Designing a minibinder against bacterial ribosomal protein bL17

An exposed beta sheet poses a mixed chemical problem: nonpolar side chains that favor burial lie beside charges and backbone groups that need water or a polar partner. Such a surface on bL17, a protein of the bacterial large ribosomal subunit, was the target for a helical binder of 73 residues. All structures and binding effects described here came from calculation rather than experiment.

Target sequence: MARRQLGRTATHRKALIHNQVTDLLRHDRIVTTEAKAKEMRPVAERVITLGKRGDGLARRRAGAVLTDRDVLRRLFAEVAPRFRDRPGGYTRIVKLGPRLGDGARMAQIELVEGPAGEAIIEPAEAGDDASGGNADAAAKEDA

Starting binder: PEGETEEEKRRRTEEQLRLGWNFLQLLGKYGMSEDEVARKAQELFLEAEEMSFEEFVRELGRILEDFLKSISQ

Predicted starting complex, target first:
Amino acid sequence: MARRQLGRTATHRKALIHNQVTDLLRHDRIVTTEAKAKEMRPVAERVITLGKRGDGLARRRAGAVLTDRDVLRRLFAEVAPRFRDRPGGYTRIVKLGPRLGDGARMAQIELVEGPAGEAIIEPAEAGDDASGGNADAAAKEDA
Amino acid sequence: PEGETEEEKRRRTEEQLRLGWNFLQLLGKYGMSEDEVARKAQELFLEAEEMSFEEFVRELGRILEDFLKSISQ
Repeated sequence: MARRQLGRTATHRKALIHNQVTDLLRHDRIVTTEAKAKEMRPVAERVITLGKRGDGLARRRAGAVLTDRDVLRRLFAEVAPRFRDRPGGYTRIVKLGPRLGDGARMAQIELVEGPAGEAIIEPAEAGDDASGGNADAAAKEDA
Repeated sequence: PEGETEEEKRRRTEEQLRLGWNFLQLLGKYGMSEDEVARKAQELFLEAEEMSFEEFVRELGRILEDFLKSISQ
């Protein structure tokens, strides 16, 4: 019990970012908080760069981020080829405005190339202000 | 959108997304459920790139009309 310290909070946040990057590559765009969009952007762009390499090491590294095997296949087969001739800047963030409920600043993060997909909109209870399940646990793993 | 450059399409789409988002959040303040707001936003954003700005505003008008009918009953 006492051994589950600050590392789990960082691991939880990393897992959230990995899921959001996976969703971005699945749908080509997602709506999330502005803070999360900015945090996930470098991870998403790094994953796309891995997709452009196409070798086994790149595939293993991208697989450590992407939580869905179909999305991993999509990265190498569909997404990365769109960016073959672009050296970087694969994503764009569009600031939207506050959302219902908690008033969080929302943004769409999207791939700059490719067909428009169905946008997945992060619900308010899934964001940073979603309860970490409990205040006491948050106090001992506060991050 | 006939003859649009990629930059023009991008600017138009960004304006549409902001307008649509804020419009739908406003309807949420007047009683549209969070689920319906999200669903309408998702549908609208899917089509925004393929709509002229005039077509987009017309669609917002249709959404408003349907919403007003729903709360007047």

Each mutant was made from, and compared with, the current lead, initially the starting binder. Residues belong to the binder unless marked as the target's.

The first mutant, A41Q, lengthened a helix 2 alanine that grazed target I121. It was predicted to bind worse. No reliable pose emerged, so crowding by the larger side chain was only a possible explanation.

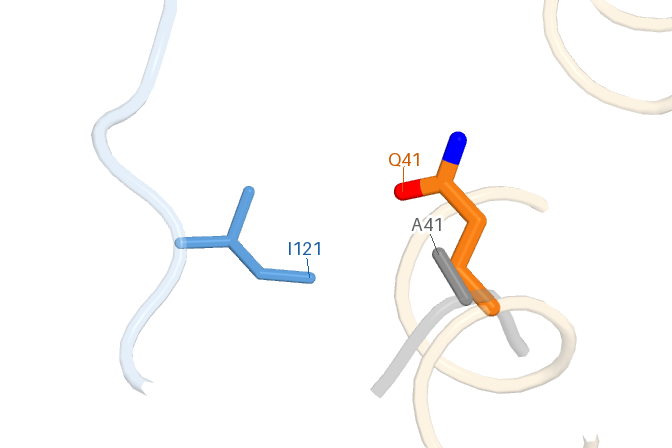
A41Q beside target I121, with the old side chain gray, the new one orange and the target residue blue. Dashes in these pictures mark polar contacts in a single prediction; the description keeps to bonds found in a majority of the models.

E14Y+N22M+E49M replaced three polar residues: E14 rested on target V94, N22 hydrogen-bonded to the backbone of target L96, and E49 brushed target A116. The calculation strongly disfavored the combination. Methionine could not retain the asparagine's hydrogen bond, but without a dependable structure no single edit could be blamed.

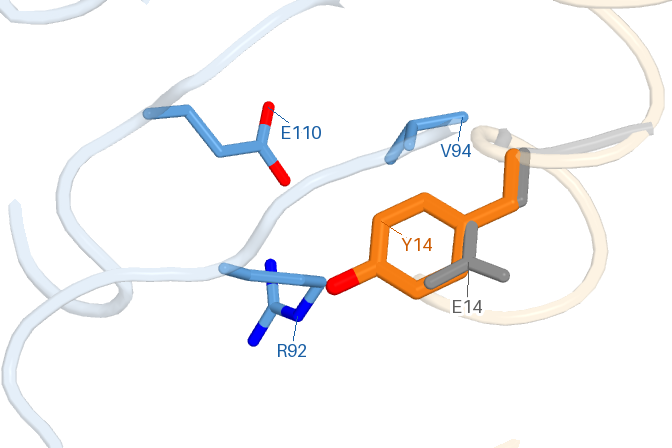
E14Y overlaid on the earlier pose, near target R92, V94 and E110.

In helix 1, R18Q neutralized an arginine that lightly touched target V94, K95 and L96. The edit was expected to reduce affinity. Its contacts were uncertain, though glutamine may have lacked the reach to engage that strand.

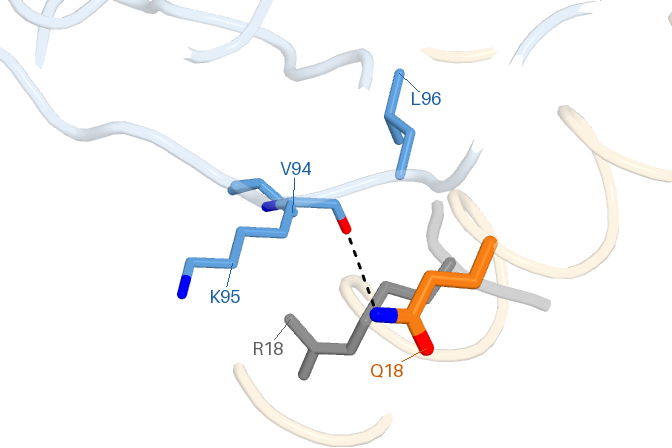
R18Q alongside target V94, K95 and L96.

E14Q+Q25M altered the glutamate on target V94 and a glutamine hydrogen-bonded to the backbone of target L100. This mutant was far inferior by the score. It could not be placed reliably, and the missing amide at position 25 was one possible cause.

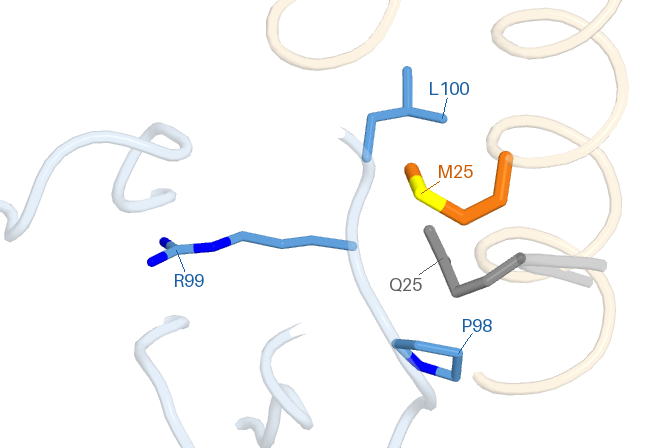
Q25M near target P98, R99 and L100.

Q25F+Q42W put aromatic rings in place of that same glutamine and of Q42, which hydrogen-bonded to target E118 and the backbone of target A119. Predicted binding became much worse. No convincing complex was found; lost hydrogen bonds or added bulk might have been responsible.

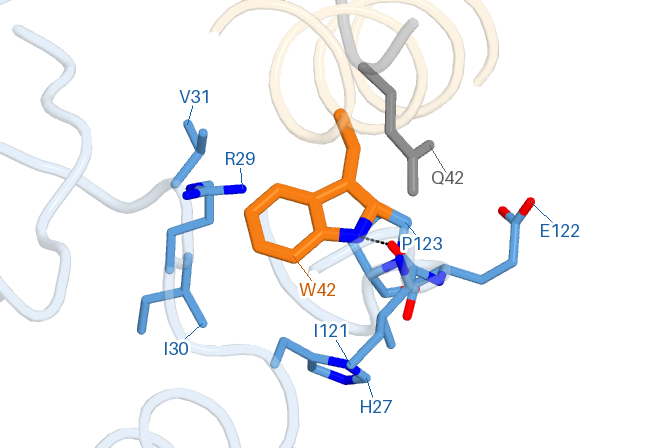
Q42W among target H27, R29, I30, V31 and I121.

E14I+E34D+F45L involved the contact with target V94, a glutamate skimming target L100 and G101, and a phenylalanine that lay on target V31 while its backbone hydrogen-bonded to target R29. A large reduction in affinity was expected. With the pose unresolved, the three effects could not be separated.

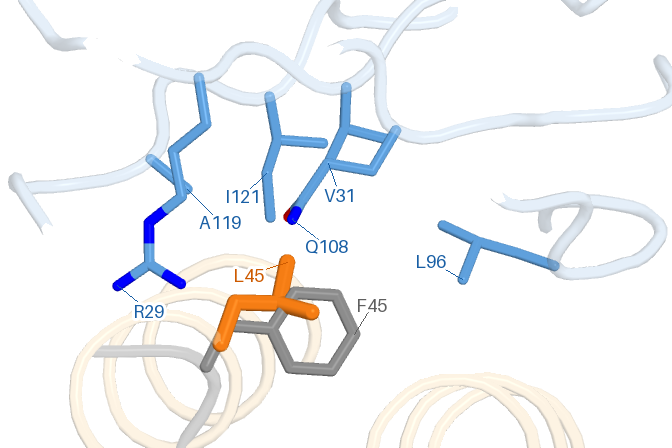
F45L overlaid on the earlier pose, near target R29, V31, L96 and Q108.

A38M extended a helix 2 alanine that scarcely reached target I121. It was predicted to bind better and became the current lead. The methionine settled against target V31 and M106, probably burying nonpolar surface that alanine could not cover. The binder also shifted: L17 met target Q108, and Q42 exchanged its hydrogen bond to the backbone of target A119 for bonds to the backbone of target R29 and V31. W21 and N22 lost their bonds to the backbone of target G97 and L96, respectively.

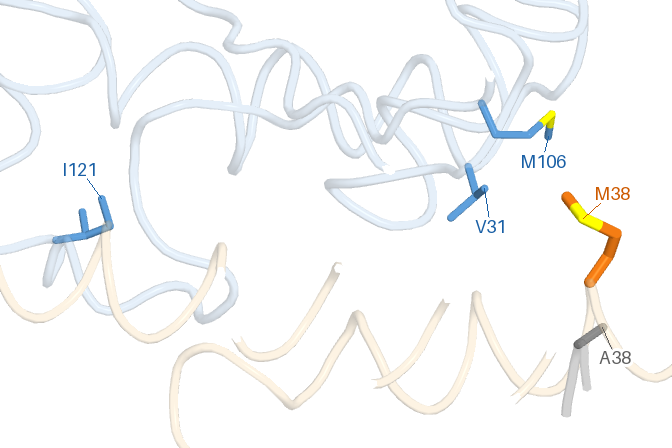
A38M with target V31, M106 and I121.

Q42N+F45G+L46R shortened the repositioned glutamine, removed the ring lying on target V31 and L96, and replaced a leucine against target H27 and R29. The calculation favored this mutant, and all three edits were carried forward. In another shifted pose, N42 contacted target V31 and hydrogen-bonded to its backbone, G45 grazed target R29 and Q108, and R46 rested on target H27. Smaller side chains may have let helix 2 seat more comfortably, although no edit was tested alone.

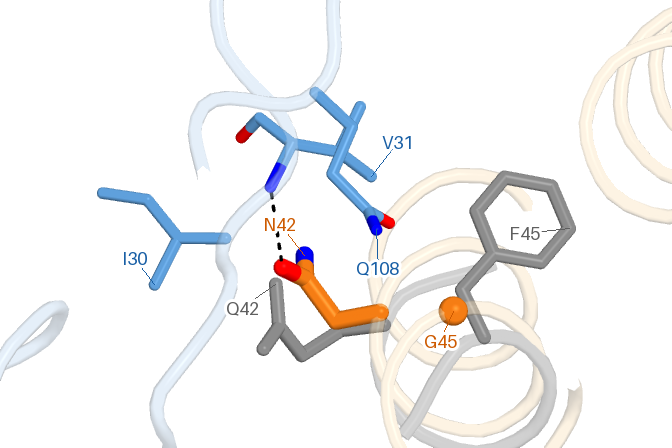
Q42N and F45G near target I30, V31 and Q108, with the old binder overlaid on the new pose.

R10E reversed the charge of a helix 1 arginine lying against the likewise positive target R92. The mutant was inferior by the score. E10 formed a salt bridge with target R92 and the pose moved, so the local contacts did not explain the loss.

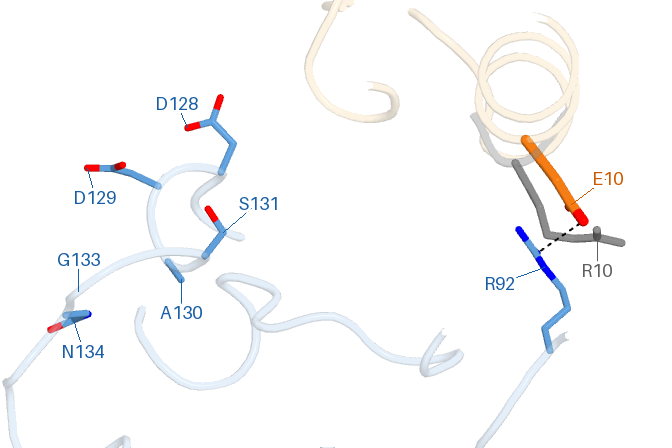
R10E with target R92, D128 and D129.

Q25G deleted a side chain that lay against target R99 and L100 and hydrogen-bonded to the latter's backbone. It was predicted to bind much worse. No trustworthy pose remained, plausibly because glycine both removed those contacts and loosened helix 1.

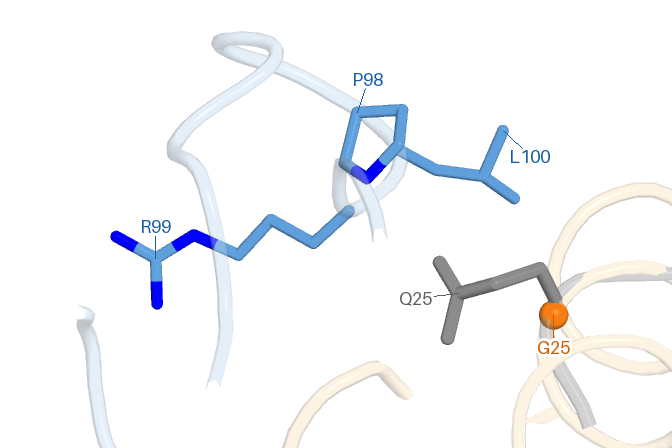
Q25G overlaid on the earlier pose, beside target P98, R99 and L100.

G28A+E65I changed a helix 1 glycine at the edge of target L100 and a helix 3 glutamate with no persistent target contact. The pair was expected to enhance affinity and joined the current lead. The pose shifted, but neither residue gained contacts that explained the improvement. Alanine may have stabilized its helix.

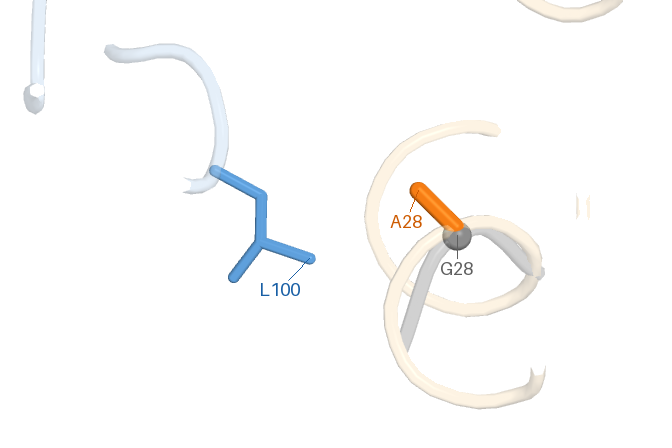
G28A next to target L100.

N42R replaced the asparagine that engaged target V31 through both packing and a backbone hydrogen bond. It was heavily disfavored by the calculation. Arginine only brushed target H27, R29 and V31, while R10 lost contact with target R92 and E49 lost its salt bridge to target R29. A long, positive side chain apparently fitted poorly where a compact amide had reached the backbone.

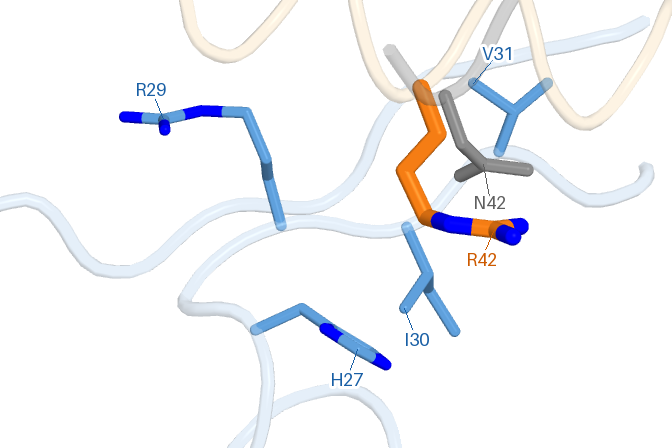
N42R near target H27, R29, I30 and V31.

L17P+R46P+E49D changed the leucine on target Q108, an arginine now just grazing target H27 and R29, and the glutamate paired with target R29. Expected affinity fell sharply. The binder had no well-defined placement, perhaps because prolines disrupted both contact helices, though the shorter acid could also have contributed.

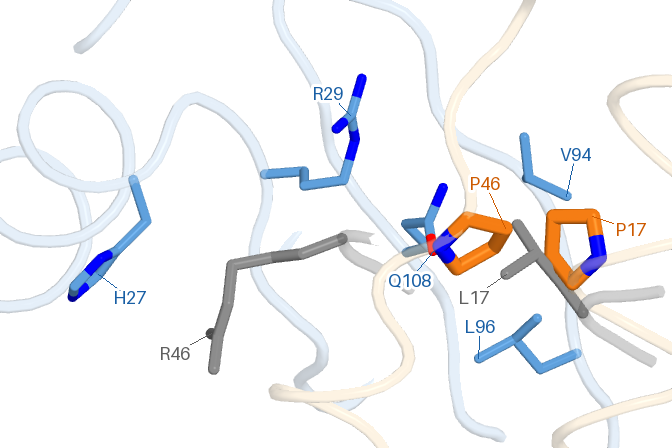
L17P and R46P with target H27, R29, V94, L96 and Q108.

T5E+M38Y altered a loop threonine without a stable target partner and the methionine on target V31 and M106. The score rated it far inferior. Tyrosine kept both contacts and hydrogen-bonded to target R99, and R18 and W21 gained packing. However, N42 lost its hold on target V31, and R18 its bond to the backbone of target K95. The rigid ring may have displaced these polar anchors, although its effect was not isolated.

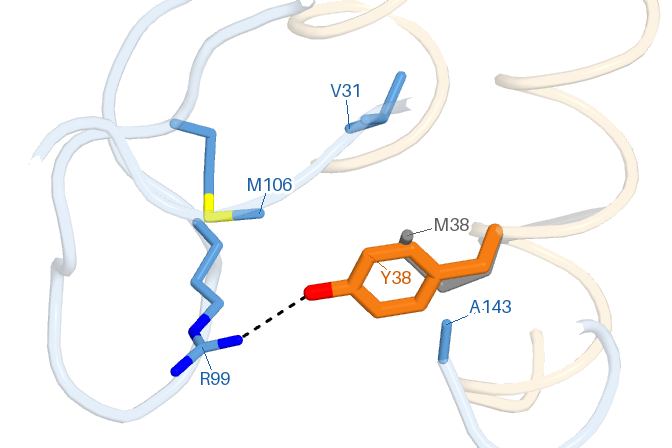
M38Y near target V31, R99 and M106, with the old binder overlaid on the new pose.

L17I+G45F+E59K changed the leucine on target Q108, the glycine skimming target R29 and Q108, and a helix 3 glutamate with no lasting target contact. Much worse binding was predicted. I17 still met target Q108 and F45 lay on target V31. Despite added packing by A28 and E34, W21 left target G97 and moved its hydrogen bond from the backbone of target P98 to that of target L96, possibly a poorer arrangement.

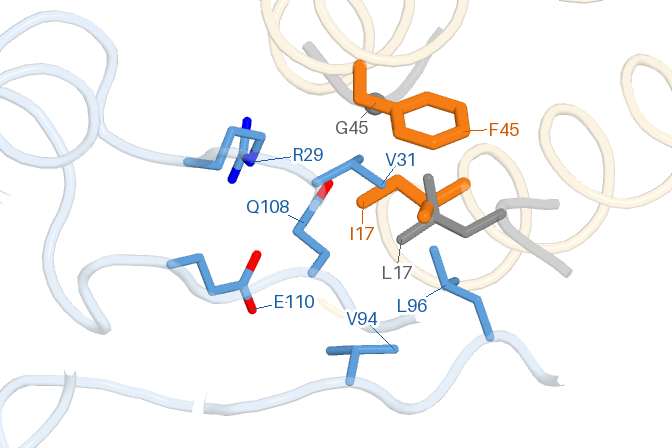
L17I and G45F among target R29, V31, V94, L96 and Q108.

M38I put a branched side chain in place of the methionine spanning target V31 and M106. The calculation strongly disfavored it. Isoleucine retained only target V31, while N42 lost its packing there and E49 its salt bridge. Taken with the alanine and tyrosine variants, this suggested that position 38 needed both reach and flexibility.

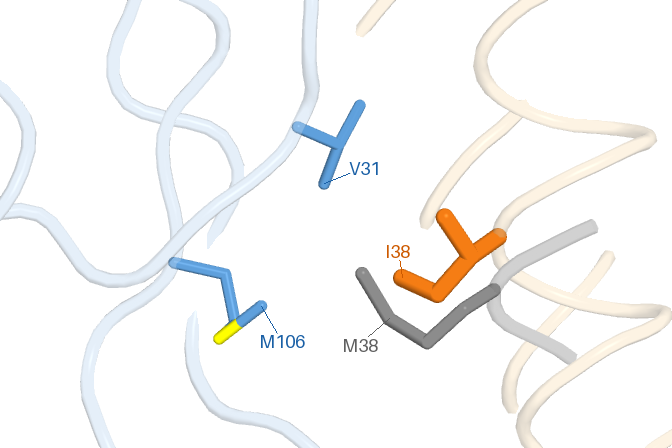
M38I beside target V31 and M106.

L17I alone moved the branch point of the side chain on target Q108. It was expected to reduce affinity greatly. That contact survived and A28 gained packing with target L100, but W21 again lost its bond to the backbone of target P98. Branching close to the backbone may have nudged helix 1, and this edit could have accounted for the preceding triple mutant's result.

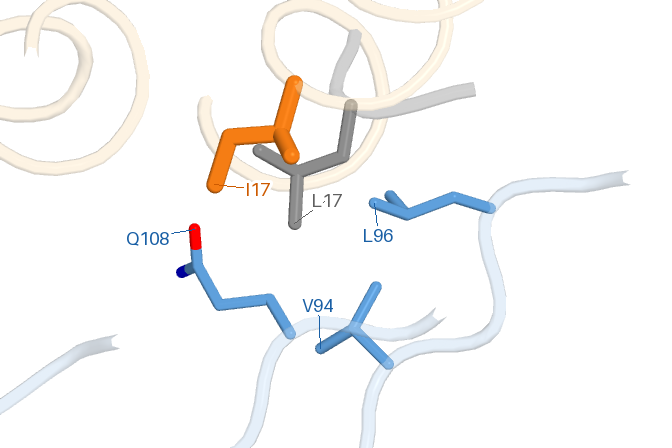
L17I with target V94, L96 and Q108.

L17Q offered target Q108 an amide in place of the same leucine. This mutant was predicted to bind far worse. Glutamine kept the contact and added a hydrogen bond, and W21 gained packing with target V31, so the contacts gave no clear explanation. The new bond may not have repaid the cost of stripping water from the amide.

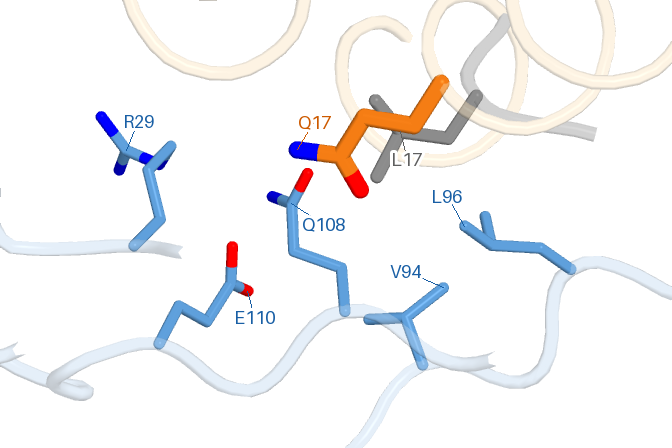
L17Q near target R29, V94, L96, Q108 and E110.

The best design overall carried G28A+A38M+Q42N+F45G+L46R+E65I. It was predicted to bind far better than the starting binder, with a confidently modelled interface.

Final binder: PEGETEEEKRRRTEEQLRLGWNFLQLLAKYGMSEDEVMRKANELGREAEEMSFEEFVRELGRILIDFLKSISQ

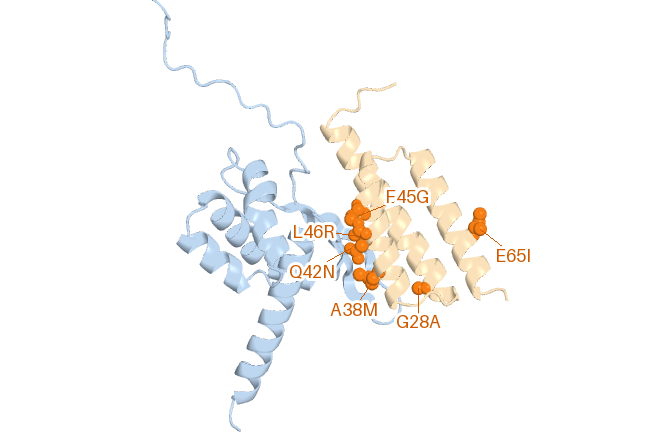
The final complex, with the target pale blue, the binder pale orange and side chains that differ from the start as orange spheres.

For this target, the predictions favored well-fitted nonpolar contacts bordered by hydrogen bonds to the target backbone. On helix 1, they preferred leucine at 17 against target Q108, arginine at 18 reaching the backbone of target K95, and glutamine at 25 reaching that of target L100. W21, never itself edited, covered target L96, G97, R99 and M106 and bonded to the backbone of target P98. On helix 2, they favored flexible methionine at 38 over target V31 and M106, and a compact amide at 42 together with glycine at 45. Small A41 lay against target V31, while E34 and E49 paired with target R99 and R29.

The calculations argued against isoleucine at 17 or 38, glutamine at 17, 18 or 41, glycine at 25, arginine at 42 and combinations placing prolines in the contact helices. An added salt bridge or hydrogen bond, as at positions 10 and 17, was not enough by itself to improve predicted binding.